# Minibinder variants against a VapC45 PIN-like domain protein

The target was the VapC45 PIN like domain-containing protein from Pseudonocardiaceae.

Target sequence: MKNLPSSPKNTESASKPSEPPHACSWAAPPEFYLDENAVTRSVRRFLTNLGYTCHTPPEVFGTRAESLGAADTEWLGRIAGTGWVVLNRDAKIMERPDELAAYRSAKVHMFYLPGEATRDLLLHLVETNLTNIITLSADRTPDVWKITRHGVERFVVRKRRR

Starting binder: QGVDAEPLIAGIRSGKDPDAKEIVEENLKKHERVAKRYKEALEKGNVSDNVIKLLLQAAEAARQYKYVLDVVNS

This is the structural model for those sequences.
Amino acid sequence: MKNLPSSPKNTESASKPSEPPHACSWAAPPEFYLDENAVTRSVRRFLTNLGYTCHTPPEVFGTRAESLGAADTEWLGRIAGTGWVVLNRDAKIMERPDELAAYRSAKVHMFYLPGEATRDLLLHLVETNLTNIITLSADRTPDVWKITRHGVERFVVRKRRR
Amino acid sequence: QGVDAEPLIAGIRSGKDPDAKEIVEENLKKHERVAKRYKEALEKGNVSDNVIKLLLQAAEAARQYKYVLDVVNS
């Protein structure tokens, strides 16, 4: 499977289950990227206790000091192509043109938790929706989702007049 | 999420990716680790429907990888 052509088919139109993403046909369980300051240490610990790998800004930048204050375009650039599943709270990435472009180039799945949720609610939302997160993140076409009390919903970037 | 065994078997047998079998072996171990942790959570009383579904998914992925390895090692 890894010897398939290095030039994959059109990823935007390839949603057929019989043509798995390059990473998914021999896939490991997903690996997460998250900032504990945004989604809490409790969420990271929950995932690692279930055996999932969680990557963090200090790991990606080398030190905690170098990760502090890093722009969203910077960490998106560093995780580009990893196939990691991002858990985040700040959906403004999708509103800012340079950050949206960096996200699209990174080719990672992104799940947003509510910005005003308590620590306990954040953990509860991840815990109850983990099946959907894993299932949706197996799709070869990366997408953006929001996690709510009603489940996981596609994040809709506003494209029409408001 | 299903693992489709036939493309994996064909890929390993083709010989075009010499690491393909080792990658399947590593991914099997990772799915077994996750399945074990979900089973431990169930045994501690964390029996939400979500945990049960995740256990079944990880166990099925592991079963399919084991089948692939059994076929290519036969």

All structures were computer models, and every binding effect was predicted from them rather than measured.

## Binder helix 2 and its flanking loops

With Ile23→Gln in helix 2, the binder was predicted to underperform the starting design, which remained the reference. Neither could be placed reliably on the target, so contacts offered no explanation.

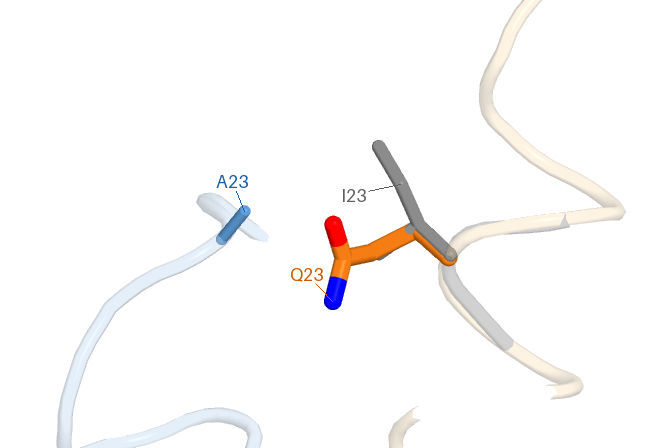
Ile23→Gln near target Ala23, with the old binder overlaid on the new pose, the old side chain gray, the new one orange and target residues blue. These views use one predicted model apiece and draw its polar contacts as dashes; the text counts only contacts that most of the models share.

The loop replacement Lys16→His left predicted affinity about where it was. The binding position stayed uncertain, and Lys16 was retained.

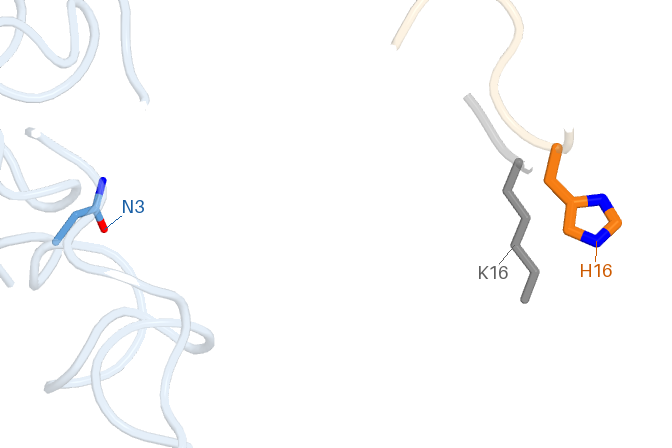
Lys16→His near target Asn3.

For Val47→Ile, the predicted outcome was a large gain of affinity. The binder now had a well-defined pose, with this loop residue resting against target Phe46 and Leu50. The extra carbon may have helped it reach those hydrophobic side chains. This variant became the reference.

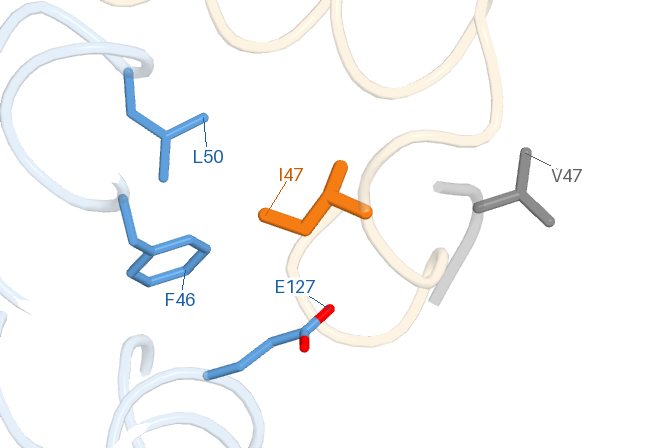
Val47→Ile with target Phe46, Leu50 and Glu127, the old binder overlaid on the new pose.

Once Gly2→Ala and Ile47→His were introduced together, the modelled interaction weakened sharply, and both were discarded. The pose became uncertain again. Gly2 had made no consistent contact, so putting a polar ring in place of Ile47 was the likelier cause, though it was not tested alone.

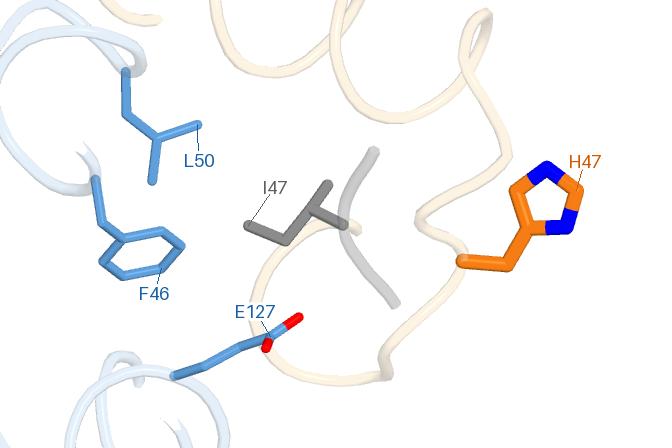
Ile47→His overlaid on the earlier pose, with target Phe46, Leu50 and Glu127.

## Helix 2 against the target's loops

Tyr38→His was a major upgrade to predicted binding and gave the next reference. Tyrosine had touched target Leu50, Tyr52 and Leu130 and hydrogen-bonded to Tyr52. Histidine gave up Leu130, kept the rest and added a hydrogen bond to the Leu50 backbone.

The smaller ring seemingly let the binder reseat. Binder Arg33 traded contact with target Gly51 for a hydrogen bond to Thr53, and binder Asn50 bonded to target Thr131 and the Glu127 backbone. Ile47 left Phe46 and Leu50 but stayed in the sequence.

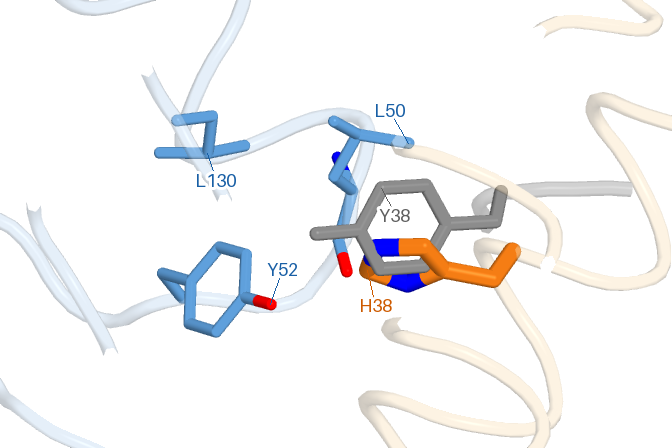
Tyr38→His with target Leu50, Tyr52 and Leu130.

The Lys30→Trp variant came out of modelling as a far weaker binder and was dropped. Lysine had lain against target Pro29 and formed a salt bridge with Glu31. Tryptophan covered Ala28 and Pro29 but had no charge to offer, and the shifted pose also cost binder Tyr65 its hydrogen bond to the target's Ala27 backbone. Added hydrophobic surface apparently could not repay those losses.

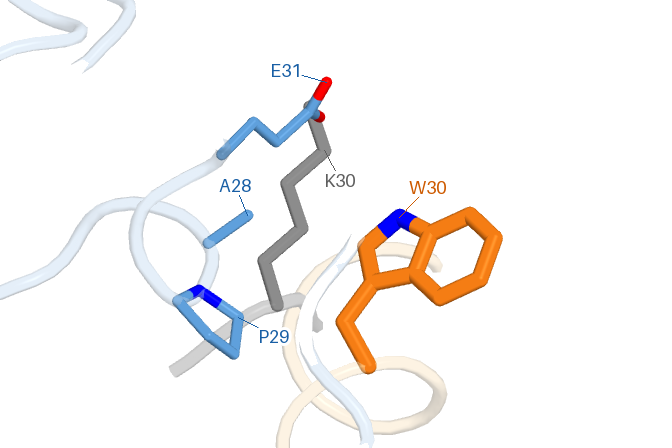
Lys30→Trp with target Ala28, Pro29 and Glu31.

With Arg37→Tyr included, the binder was expected to fall behind the reference, so arginine stayed. Tyrosine kept the packing on target Leu50 and Gly51 and added Asn49, but lacked arginine's hydrogen bond to the Thr48 backbone. The binder also moved, separating its Arg33 from target Thr53 and its Val34 from Gly51, which may have mattered more.

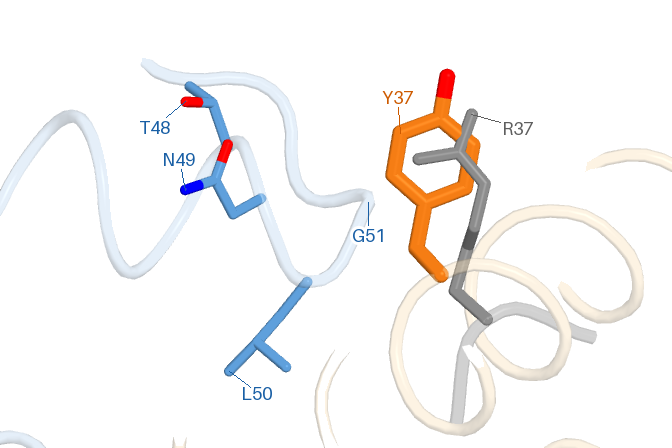
Arg37→Tyr with target Thr48, Asn49, Leu50 and Gly51.

Asn27→Ser did little to predicted affinity and was not adopted. Both small polar side chains sat against target Ala28, so serine presumably filled the same role.

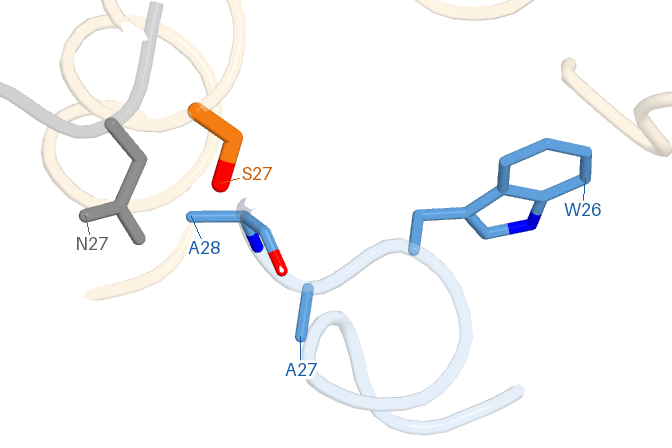
Asn27→Ser with target Trp26, Ala27 and Ala28.

## The outer helices and the C-terminus

For Ser74→Ala, the prediction was essentially no change in affinity, and the reference stood. Neither terminal residue made a lasting target contact. Elsewhere, binder Ile47 returned to target Phe46, while binder Asn50 exchanged its bonds to Glu127 and Thr131 for a backbone hydrogen bond to Thr131.

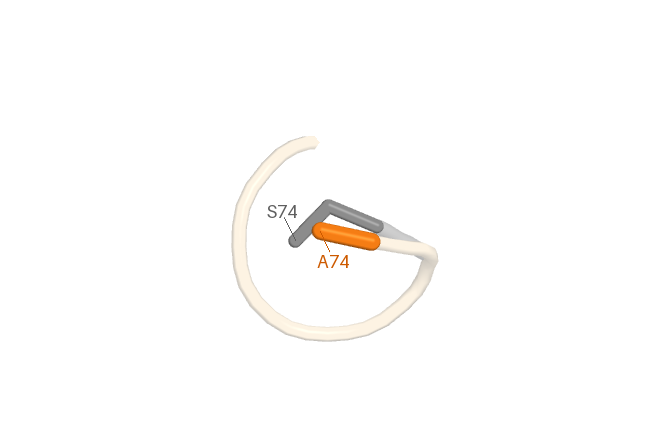
Ser74→Ala, with the old binder overlaid on the new pose and no target residue close enough to draw.

After Gln57→Gly in helix 3, the modelled interaction persisted much as before. Glutamine had only grazed target Ile134, so there was probably little to lose when that contact went. Gln57 was kept.

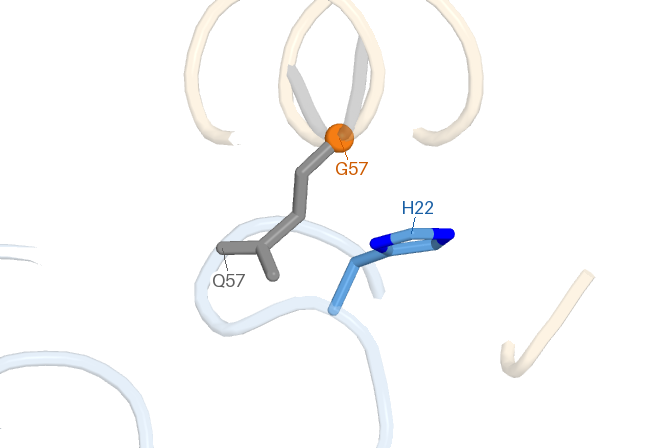
Gln57→Gly near target His22, with the old binder overlaid on the new pose.

Pro7→Met with Tyr67→His amounted to a neutral pair for predicted binding, and neither was carried forward. Methionine in helix 1 brushed target Pro20 and Pro21, which proline had not reached. Position 67 in helix 3 had no regular partner with either ring.

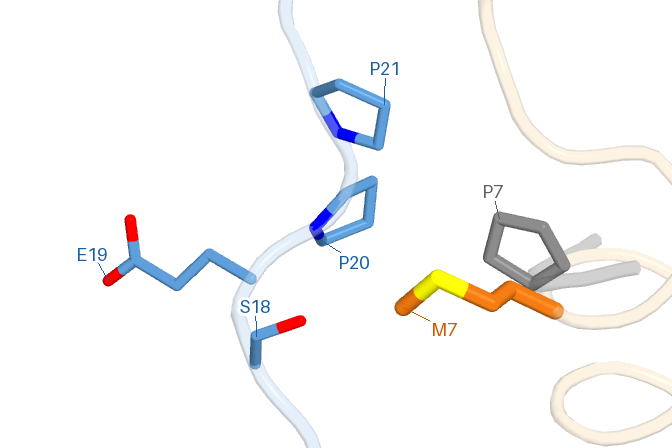
Pro7→Met with target Ser18, Glu19, Pro20 and Pro21, the old binder overlaid on the new pose.

## The target's Trp26–Pro29 stretch

Modelled in complex, the His31→Met variant seemed no different as a binder and was set aside. Methionine added target Ala27 to histidine's contacts with Ala28 and Pro29, but that wider reach evidently was not enough.

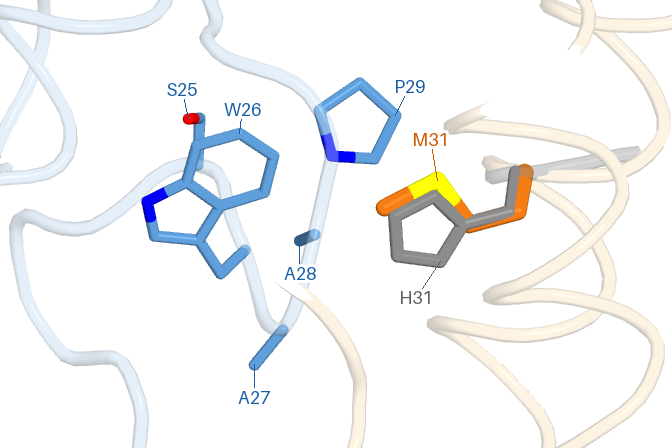
His31→Met with target Ser25 through Pro29, the old binder overlaid on the new pose.

Carrying both Leu8→Ile and His31→Phe, the binder was predicted to outbind the reference, and it took over that role. Phenylalanine lay across target Ala27, Ala28 and Pro29. Ile8 in helix 1 met target Trp26, where leucine had made no stable contact, and binder Ala20 and Ile23 joined it as the pose adjusted.

Burying the tryptophan among nonpolar side chains plausibly helped, as might a flat ring against proline. Neither replacement was tested alone, so the credit belonged to the pair.

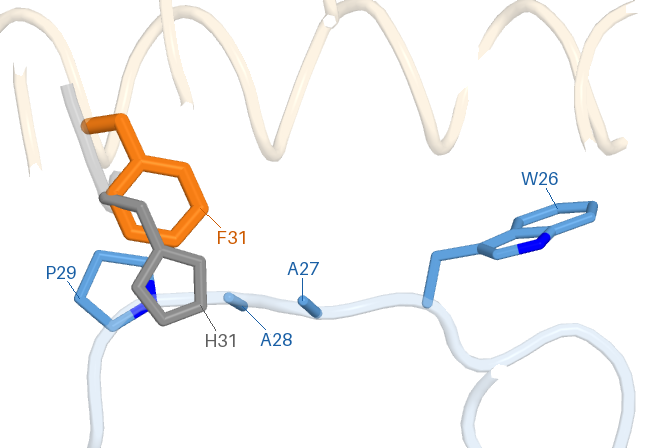
His31→Phe with target Trp26, Ala27, Ala28 and Pro29.

## Across the Glu31 and Leu50 patches

Asp17→Glu plus Arg37→Gly kept predicted affinity roughly unchanged, and the pair was not taken up. In this reference, Arg37 hydrogen-bonded to the backbones of target Thr48 and Asn49 and packed along Asn49, Leu50 and Gly51. Glycine only skimmed those last three. Binder loop position 17 lost its faint contact with Trp26, while binder Ile8 picked up target Ser25.

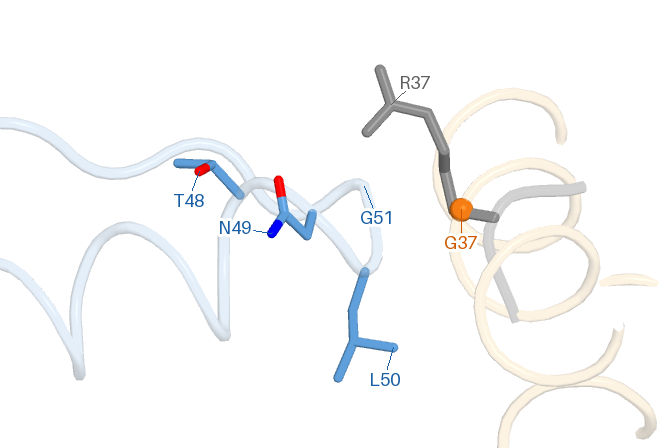
Arg37→Gly with target Thr48, Asn49, Leu50 and Gly51.

For Arg37→Val, the predicted outcome was a loss of affinity, so it was rejected. Valine retained only target Leu50 and Gly51. Binder Asn50 gained a bond to the Thr131 backbone, but the Arg33–Thr53 and Val34–Gly51 contacts disappeared, as they had with tyrosine. Since the glycine-containing variant spared both, displacing these neighbours looked more costly than losing arginine's own bonds.

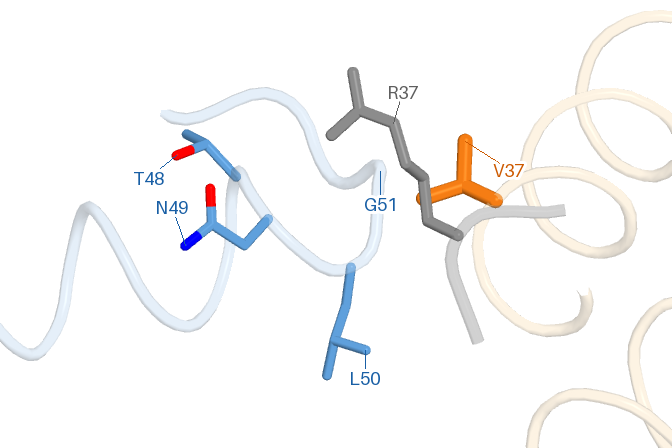
Arg37→Val with target Thr48, Asn49, Leu50 and Gly51.

Once Gly11→Ile and Lys30→Arg were in place, the computed interaction held about level, and the reference was unchanged. Arginine preserved both the packing on target Pro29 and the Glu31 salt bridge, consistent with positive charge being what mattered. Ile11 in helix 1 made a new contact with Trp26, without an evident net benefit.

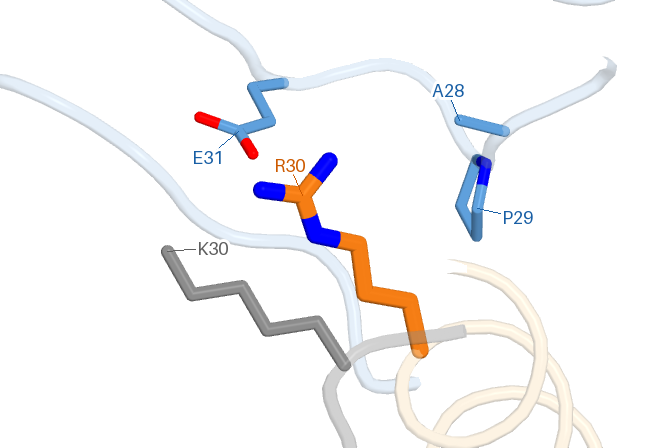
Lys30→Arg with target Ala28, Pro29 and Glu31.

Val51→Leu in helix 3 was neutral for predicted binding and was left out. Leucine reached target Leu50, which valine had not, and binder His38 regained a hydrogen bond to Tyr52. The contacts did not explain why these additions brought no gain.

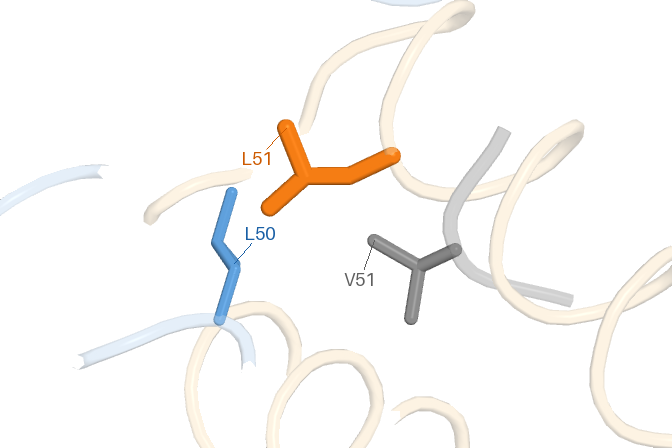
Val51→Leu with target Leu50.

The variant with Arg37→Gly alone was modelled as about equal to the reference, which stayed in place. Both backbone hydrogen bonds went, leaving light contact with target Asn49, Leu50 and Gly51. This suggested that arginine's bonds were dispensable and that glycine had not needed Asp17→Glu to compensate.

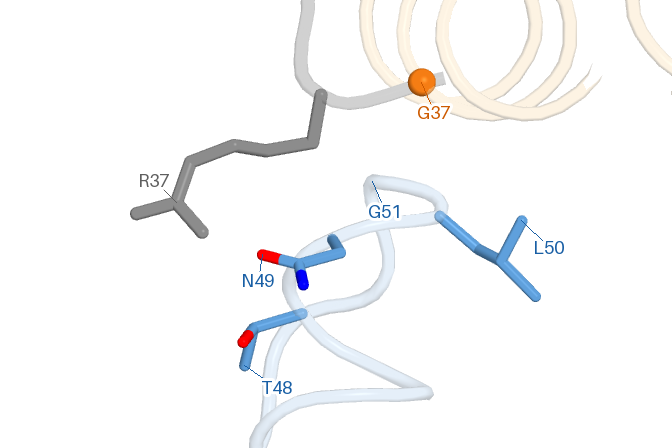
Arg37→Gly with target Thr48, Asn49, Leu50 and Gly51.

## The whole interface

The best design combined Leu8→Ile, His31→Phe, Tyr38→His and Val47→Ile. It had a confidently modelled interface and was predicted to bind far better than the starting design.

Final binder: QGVDAEPIIAGIRSGKDPDAKEIVEENLKKFERVAKRHKEALEKGNISDNVIKLLLQAAEAARQYKYVLDVVNS

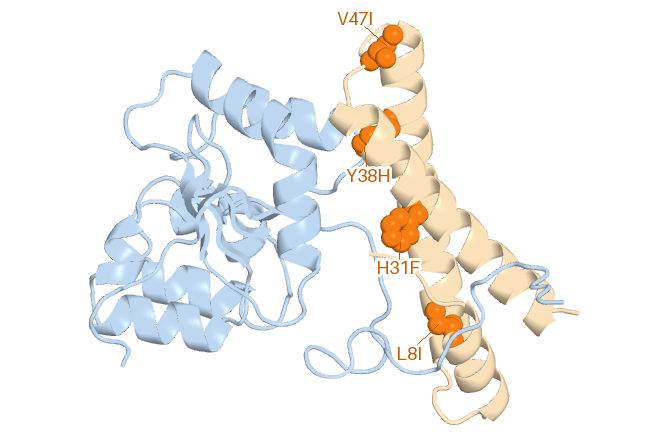
The final complex, with the target pale blue, the binder pale orange and side chains that differ from the start as orange spheres.

The predictions favored nonpolar cover for the target's Trp26–Pro29 stretch, with binder Ile8, Ala20 and Ile23 around Trp26 and Phe31 over the next three residues. Binder Asn27 and Tyr65 supplied hydrogen bonds to the Ala27 backbone. Binder position 30 did best with a positive side chain, lysine or arginine, facing target Glu31.

At the target's Leu50–Thr53 segment, the models preferred histidine to tyrosine at binder position 38, where its compact polar ring bonded to the Leu50 backbone. Binder Arg33 bonded to Thr53 and the Gly51 backbone, while Val34 fitted against Pro29, Gly51 and Tyr52. Further along, binder Asn50 provided hydrogen bonds to target Glu127, Thr128 and Thr131, Lys53 leaned on Thr131, and Leu54 covered Leu130, Thr131 and Ile134. Those supporting residues were never varied. Isoleucine was favored at binder position 47 for first establishing a pose, although it was outside the final interface.

The predictions argued against tryptophan at binder position 30, tyrosine or valine at 37 (where arginine and glycine both served) and, less certainly, histidine at 47 and glutamine at 23. Extra contacts alone often brought no predicted gain, and they were a poor trade when the Glu31 salt bridge or the contacts of binder Arg33 and Val34 were lost.